# Nanobody substitutions against DNA-N1-methyladenine dioxygenase

Target, from Gammaproteobacteria: MTNTPKQLGLLGKRTDVLQLPDADIEYRPGFLEHAAAMALFEQLLAETDWRQETVQVYGKSHLTPRLSCWMGDAGLDYQYSNMTMSPTPWSELLQTLKARLESATGDKFNSVLINLYRDGADSNGWHSDDEPELGESPVIASVSLGAVRDFKLRRKNKSGESYSLALEHGSLLMMRGSTQRYWQHQIPKRAHAGPRINLTFRFVY

Starting nanobody, numbered sequentially: EVQLVESGGGLVQAGGSLRLSCVASGIDFDLQYMAWYRQPPGNERDWVATIGRSSSRDADSVKGRFTVSRDNAKNTLYLQMNSLEPEDTATYYCWDLFDDIWGQGTLVTVSS

In silico complex, binder last:
Amino acid sequence: MTNTPKQLGLLGKRTDVLQLPDADIEYRPGFLEHAAAMALFEQLLAETDWRQETVQVYGKSHLTPRLSCWMGDAGLDYQYSNMTMSPTPWSELLQTLKARLESATGDKFNSVLINLYRDGADSNGWHSDDEPELGESPVIASVSLGAVRDFKLRRKNKSGESYSLALEHGSLLMMRGSTQRYWQHQIPKRAHAGPRINLTFRFVY
Amino acid sequence: EVQLVESGGGLVQAGGSLRLSCVASGIDFDLQYMAWYRQPPGNERDWVATIGRSSSRDADSVKGRFTVSRDNAKNTLYLQMNSLEPEDTATYYCWDLFDDIWGQGTLVTVSS
Repeated sequence: MTNTPKQLGLLGKRTDVLQLPDADIEYRPGFLEHAAAMALFEQLLAETDWRQETVQVYGKSHLTPRLSCWMGDAGLDYQYSNMTMSPTPWSELLQTLKARLESATGDKFNSVLINLYRDGADSNGWHSDDEPELGESPVIASVSLGAVRDFKLRRKNKSGESYSLALEHGSLLMMRGSTQRYWQHQIPKRAHAGPRINLTFRFVY
Repeated sequence: EVQLVESGGGLVQAGGSLRLSCVASGIDFDLQYMAWYRQPPGNERDWVATIGRSSSRDADSVKGRFTVSRDNAKNTLYLQMNSLEPEDTATYYCWDLFDDIWGQGTLVTVSS
């Protein structure tokens, strides 16, 4: 048995680039060490001002099957379902994580959407992050905490092509380029799952 | 190279007080998010307190009794422990959360 202590930053981190046409998707398992990711998960779970939003489905209002909180720079307003939404101010925790993420990736972000999937009944249906406020080639950084959930991808306008990636605790998923133009993604329901928090960092123009 | 060194542990009677220190080197302490954990004998590490540049939070089990603080000029994290109980007996560790670096720990023993 080796007695040599390991240092953060000396551990290898594997990076996967998904080989999908018209997509730029990079997956970094172990972006956060397990203990750091667990500490973030526990603090966010306890302290976030969780809200459950409403969506319209066939003219009827339904609660989204997840909880959320939107944080961002002062002065960002976002139009959604005939409502203006203003972000919650950054917590120090997430501002620190944002700075670390920007250093690691070279990208800039001014907002984070925090999603809580309480159990396997919570989900996020097929969609793209393609709102006009995100620009023509959005850069999306998704940090996953807690339970592992499947992330599914499918190409718009092409049936039968669905891909799956397990989003591990402490992982980073980067989506860039034309990904949101040509691909949709989802977090499907599962019979059994523990709670998961997802941090989606974006730049809102 | 990041290093964290705890000190200030020892034997204390129930109801007493101790102040633990953690000296950090090789990091920008002003920008780091730091924590105290403790490991009771034969048990897993438990979270005690977390402190950033301008905010802090404490575990319910120590709220009102323990205070985390920092002195950035000295690169030092503190844990002031008051009204100690035998259940506070543990090895106390400081932790650099985002770099995932732990100190070697300092033992606190609270006798009844």

All structures and outcomes were predicted by computation, not measured by experiment.

## His53 and Ile98

Carrying histidine in place of Arg53 and isoleucine in place of Phe98, the binder was predicted to bind more weakly than the starting baseline. In CDR2, Arg53 had made a backbone hydrogen bond to target Glu92. In CDR3, Phe98 had lain against the target's helical residues Leu40, Leu93, Thr96, Leu97 and Arg100. The variant could not be placed reliably, and isoleucine may have filled that largely nonpolar patch less well.

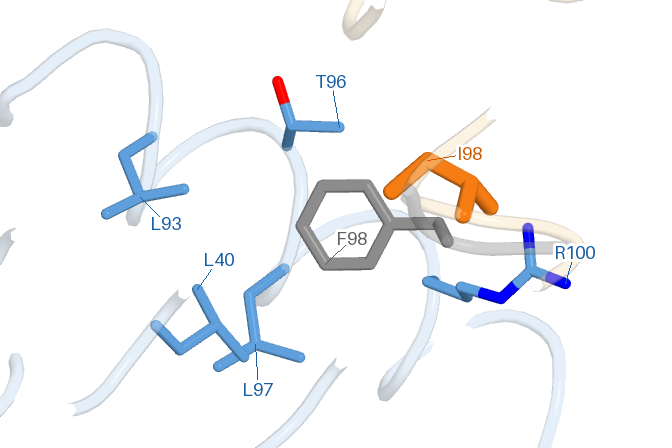
Isoleucine (orange) in place of Phe98 (gray), overlaid on the earlier pose with target Leu40, Leu93, Thr96, Leu97 and Arg100 (blue). Dashes in these pictures mark polar contacts in a single prediction; some don't hold up in repeat predictions, and the text doesn't count them.

## Leu29 and Asp31

Leucine in place of Phe29 and aspartate in place of Leu31 shifted predicted binding favorably. In CDR1, Leu31 had only grazed target Thr96, and neither Phe29 nor the new residues held a steady contact, so the contacts left the gain unexplained. This variant became the baseline.

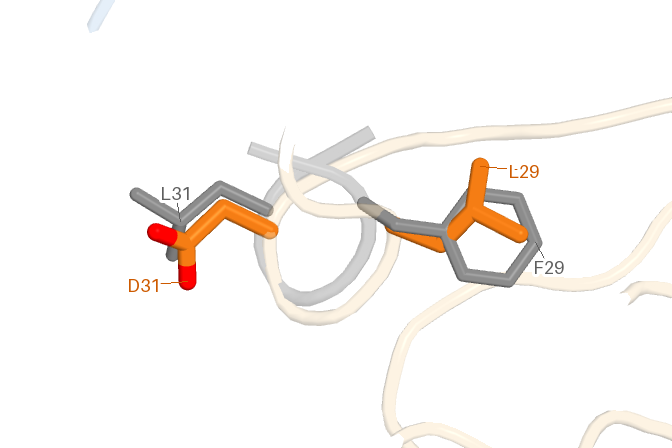
Leucine in place of Phe29 and aspartate in place of Leu31, with no target residue near enough to draw.

## Leu52, Tyr57 and Val98

For leucine in place of Gly52, tyrosine in place of Arg57 and valine in place of Phe98, predicted binding fell sharply. No dependable pose emerged. Tyrosine lacked the charge for Arg57's salt bridge to target Glu47, valine offered less surface than Phe98, and leucine added bulk beside target Glu92. Any of these could have contributed.

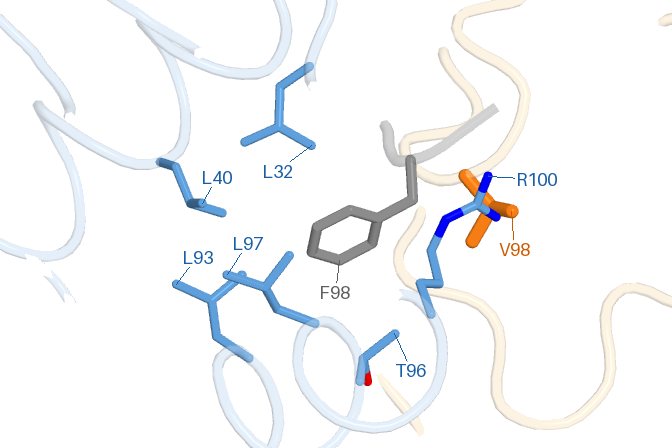
Valine in place of Phe98, overlaid on the earlier pose near target Leu40, Leu93 and Leu97.

## Val52 and Trp97

With valine in place of Gly52 and tryptophan in place of Leu97, the modelled interaction was far weaker than the baseline's. Gly52 had brushed target Glu92, while the binder's Leu97, in CDR3, had rested on target Leu40. Both replacements were larger, suggesting crowding, although the pose was too uncertain to show it.

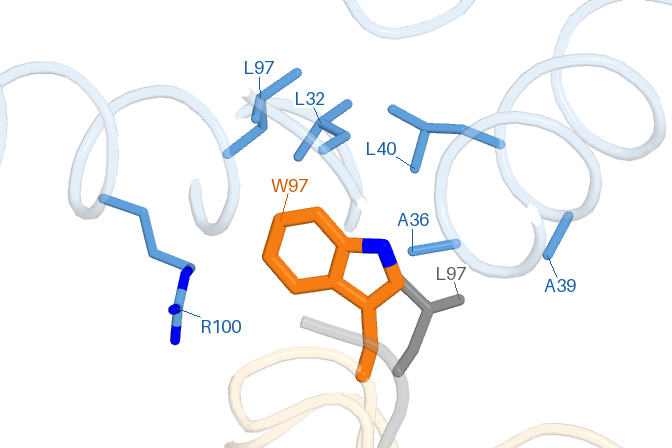
Tryptophan in place of Leu97, overlaid on the earlier pose near target Ala36, Ala39 and Leu40.

## Phe33, Arg52 and Arg55

Phenylalanine in place of Tyr33, with arginine in place of both Gly52 and Ser55, greatly reduced predicted binding. The substitutions removed the CDR1 hydroxyl that could hydrogen-bond to target Gln43 and the serine side chain bonded to target Glu92. Although arginine complements glutamate in charge, no convincing complex resulted.

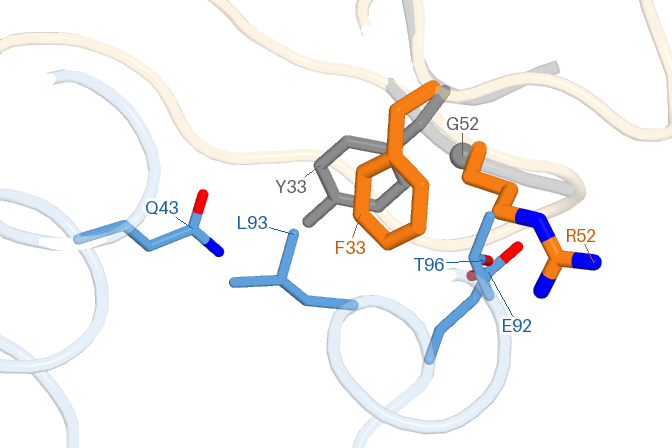
Phenylalanine in place of Tyr33 and arginine in place of Gly52, overlaid on the earlier pose near target Gln43 and Glu92.

## His32, Lys53 and Tyr99

For histidine in place of Gln32, lysine in place of Arg53 and tyrosine in place of Asp99, predicted binding rose sharply. Lys53 kept the backbone hydrogen bond to target Glu92, but neither His32 nor Tyr99 made steady contact, and Asp99's salt bridge to target Arg100 disappeared.

The binder also shifted. Its Tyr33 gained packing on target Thr96, and framework Tyr37 met target Ala35 and Ala36, while Ser54 and Ser55 lost hydrogen bonds to Glu92. Binder Phe98 now lay on target Ala99, Arg100 and Ser103, and binder Asp100 paired with Arg100. The new fit may have explained the gain, though no single substitution could be credited. This variant became the baseline.

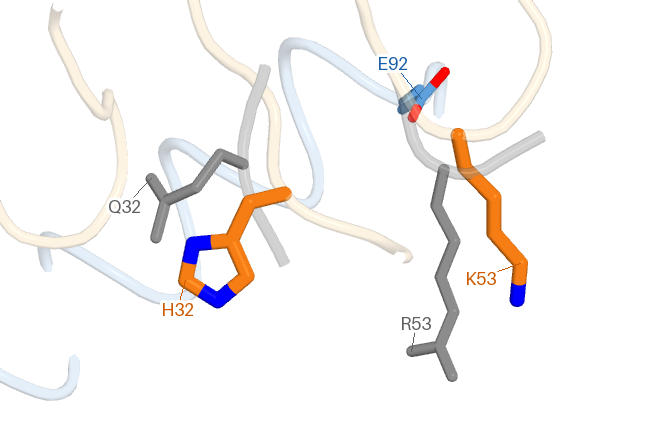
Histidine in place of Gln32 and lysine in place of Arg53, with target Glu92.

## Tyr55 and Ile98

Carrying tyrosine in place of Ser55 and isoleucine in place of Phe98, the binder was expected to bind far more weakly than the new baseline. Its position became uncertain. Tyrosine added a ring where serine had skimmed target Glu92, and branched isoleucine may have fitted poorly against target Ala99, Arg100 and Ser103.

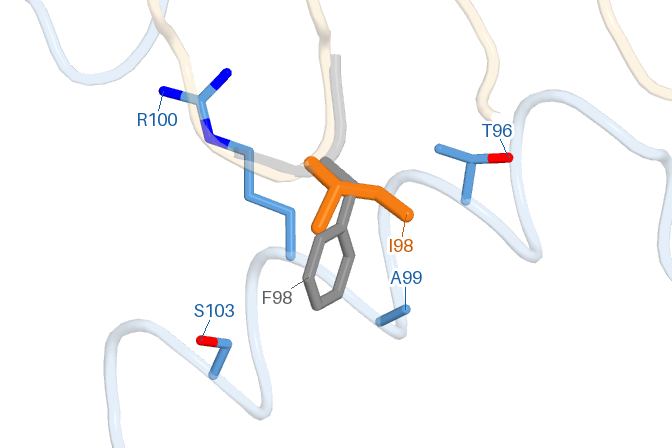
Isoleucine in place of Phe98, with target Ala99, Arg100 and Ser103.

## Tyr52, Lys55 and Gln57

Tyrosine in place of Gly52, lysine in place of Ser55 and glutamine in place of Arg57 shifted predicted binding very unfavorably. Arg57 had both hydrogen-bonded to target Gln43 and paired with Glu47, and neutral glutamine could not reproduce the salt bridge. Without a trustworthy pose, that loss could not be separated from the added bulk near target Glu92.

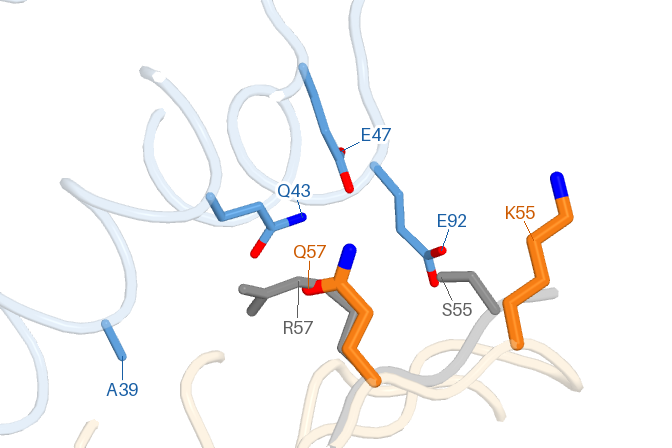
Glutamine in place of Arg57 and lysine in place of Ser55, overlaid on the earlier pose near target Gln43, Glu47 and Glu92.

## Gly31 and Met52

For glycine in place of Asp31 and methionine in place of Gly52, predicted binding dropped steeply, with no settled pose. Both original residues had made only glancing contact with target Glu92, which explained little. Position 52 may have needed glycine's small size or backbone freedom.

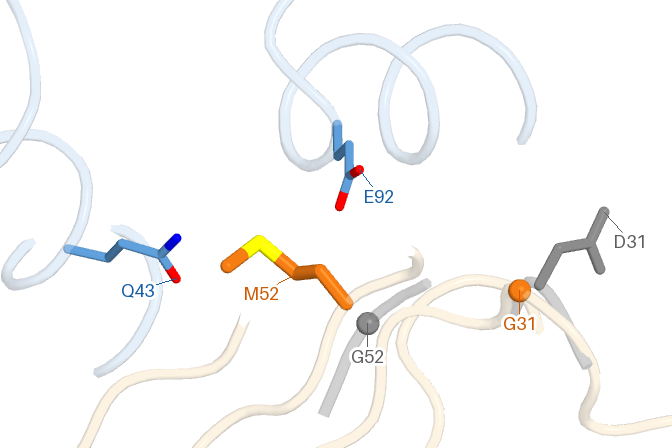
Glycine in place of Asp31 and methionine in place of Gly52, with target Gln43 and Glu92.

## Phe33, Val95 and Leu98

With phenylalanine in place of Tyr33, valine in place of Trp95 and leucine in place of Phe98, the computed interaction was much weaker than the baseline's. No reliable arrangement was found. The variant lacked the hydroxyl for target Gln43, the broad CDR3 ring that had covered target Ala36, and the ring beside target Arg100.

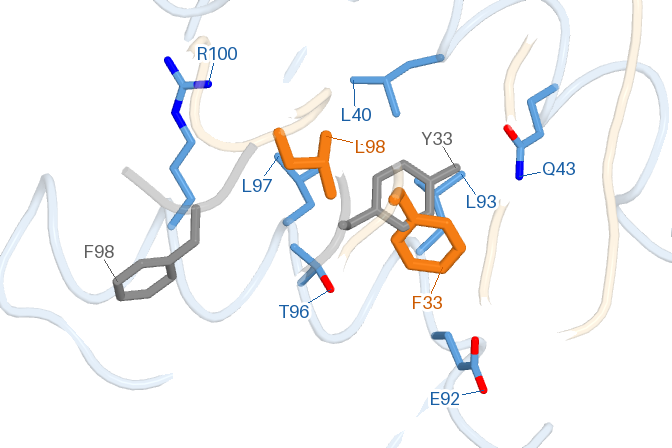
Phenylalanine in place of Tyr33 and leucine in place of Phe98, with target Gln43, Leu93, Thr96 and Arg100.

## Glu31, Met97 and Leu98

Glutamate in place of Asp31, methionine in place of Leu97 and leucine in place of Phe98 left predicted binding about where it was. Glu31 still only brushed target Glu92. Met97 lost the backbone hydrogen bond to target Arg100 but extended its packing from Thr96 to target Leu93 and Leu97, while Leu98 retained only Ala99. Methionine's flexible, nonpolar chain may have offset the losses. The baseline was kept.

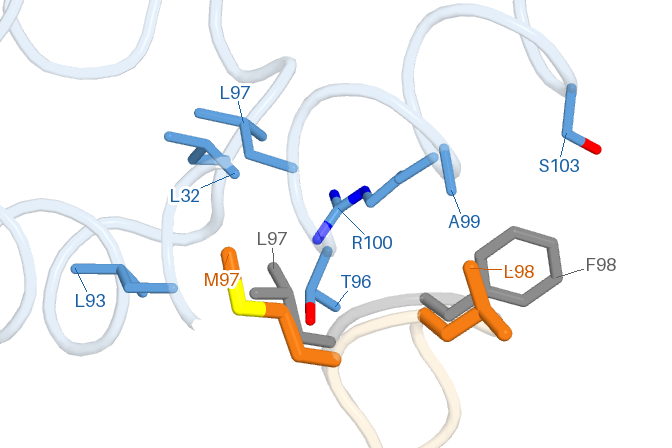
Methionine in place of Leu97 and leucine in place of Phe98, with target Leu93, Thr96, Leu97 and Ala99.

## Val52, Val55 and Asn98

For valine in place of both Gly52 and Ser55, with asparagine in place of Phe98, predicted binding declined greatly. The pose was unresolved. Two branched side chains may have crowded CDR2 near target Glu92, and polar asparagine offered little nonpolar surface for target Ala99.

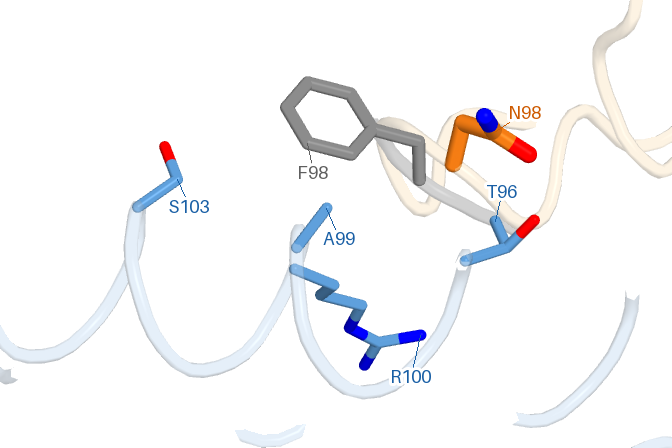
Asparagine in place of Phe98, overlaid on the earlier pose near target Ala99, Arg100 and Ser103.

## Phe33, Thr52 and Met98

Carrying phenylalanine in place of Tyr33, threonine in place of Gly52 and methionine in place of Phe98, the binder formed a far weaker predicted interaction. In a shifted pose, its Thr52 and Ser54 gained hydrogen bonds to target Glu92, and Phe33 reached target Leu40. However, positions 33 and 57 both lost their hydrogen bonds to target Gln43, and Met98 touched only Ala99. The new bonds apparently did not compensate.

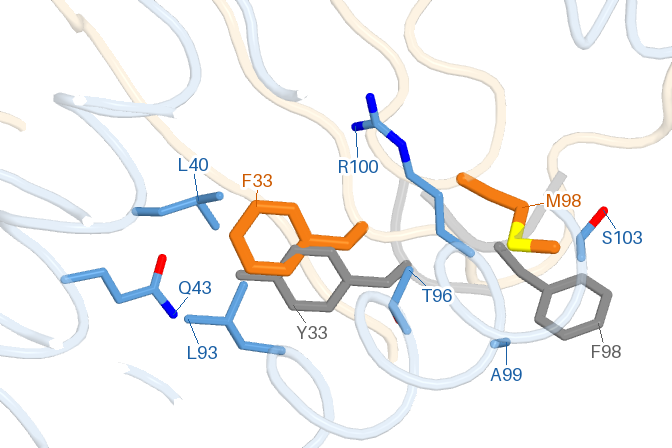
Phenylalanine in place of Tyr33 and methionine in place of Phe98, with target Leu40, Gln43 and Ala99.

## Tyr98 and Asn100

Tyrosine in place of Phe98 and asparagine in place of Asp100 moved predicted binding strongly downward, leaving no credible pose. Both original CDR3 residues had contacted target Arg100. Asparagine removed the salt bridge's negative charge, a plausible cause, although tyrosine's added hydroxyl could also have interfered.

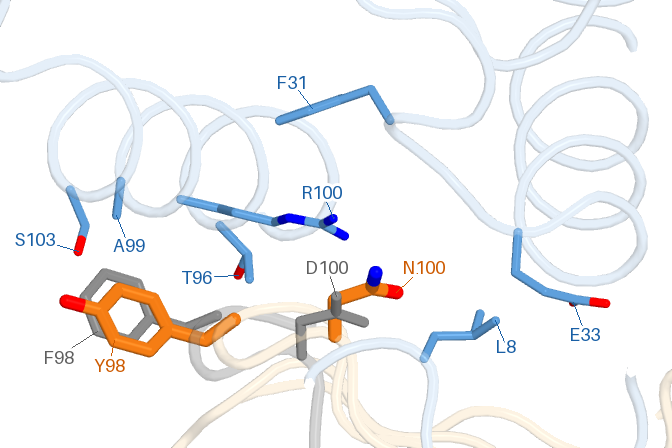
Tyrosine in place of Phe98 and asparagine in place of Asp100, with target Glu33, Ala99, Arg100 and Ser103.

## Lys31 and Thr98

For lysine in place of Asp31 and threonine in place of Phe98, predicted binding fell far below the baseline. Lysine's positive charge might have suited nearby target Glu92, but no stable placement was found. Threonine was probably too small to replace the ring's packing on target Ala99, Arg100 and Ser103.

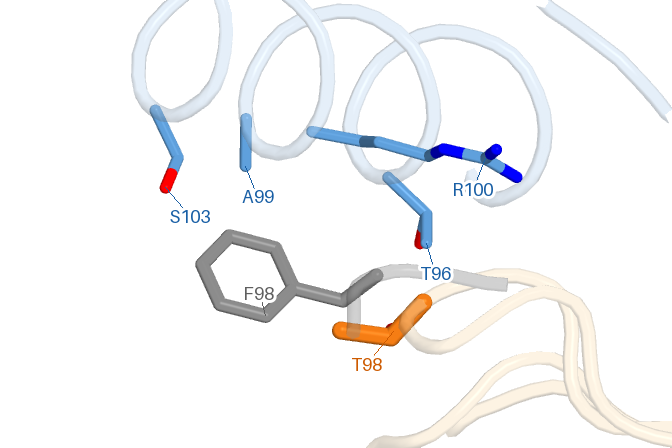
Threonine in place of Phe98, with target Ala99, Arg100 and Ser103.

## What the predictions favored

The best design carried Leu29, Asp31, His32, Lys53 and Tyr99, and its predicted binding far exceeded that of the starting nanobody.

Final sequence: EVQLVESGGGLVQAGGSLRLSCVASGIDLDDHYMAWYRQPPGNERDWVATIGKSSSRDADSVKGRFTVSRDNAKNTLYLQMNSLEPEDTATYYCWDLFYDIWGQGTLVTVSS

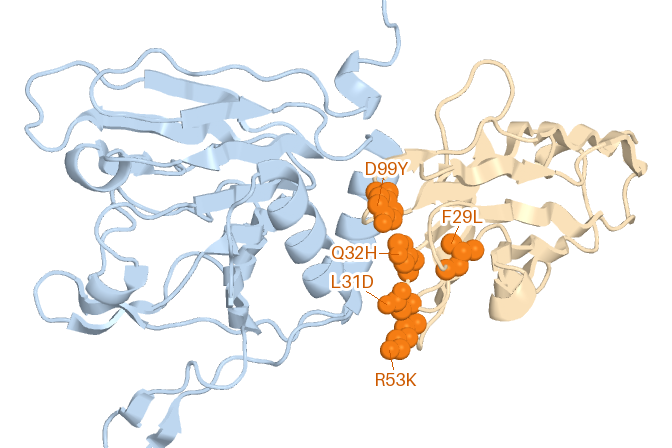
The final complex, with the target pale blue, the binder pale orange and the substituted side chains as orange spheres.

The predictions favored a binder spanning the target's helices with a few polar anchors: a hydroxyl-bearing ring at 33 for target Gln43, arginine at 57 for Gln43 and Glu47, a negative charge at 100 for target Arg100, and backbone hydrogen bonds from 53 to Glu92 and from 97 to Arg100. Around these, binder Tyr37, Trp47 and Trp95 covered target Ala35, Ala36 and Ala39, while framework Arg45 and Trp102 met Ala35 and Glu33, respectively.

Nonpolar side chains suited binder positions 97 and 98. Phenylalanine was preferred at 98, with leucine tolerated only alongside Met97 and Glu31. Enlarging Gly52 or Ser55, or removing the anchoring hydroxyl or charges, always accompanied large predicted losses. Because substitutions came in groups, these preferences remained inferences.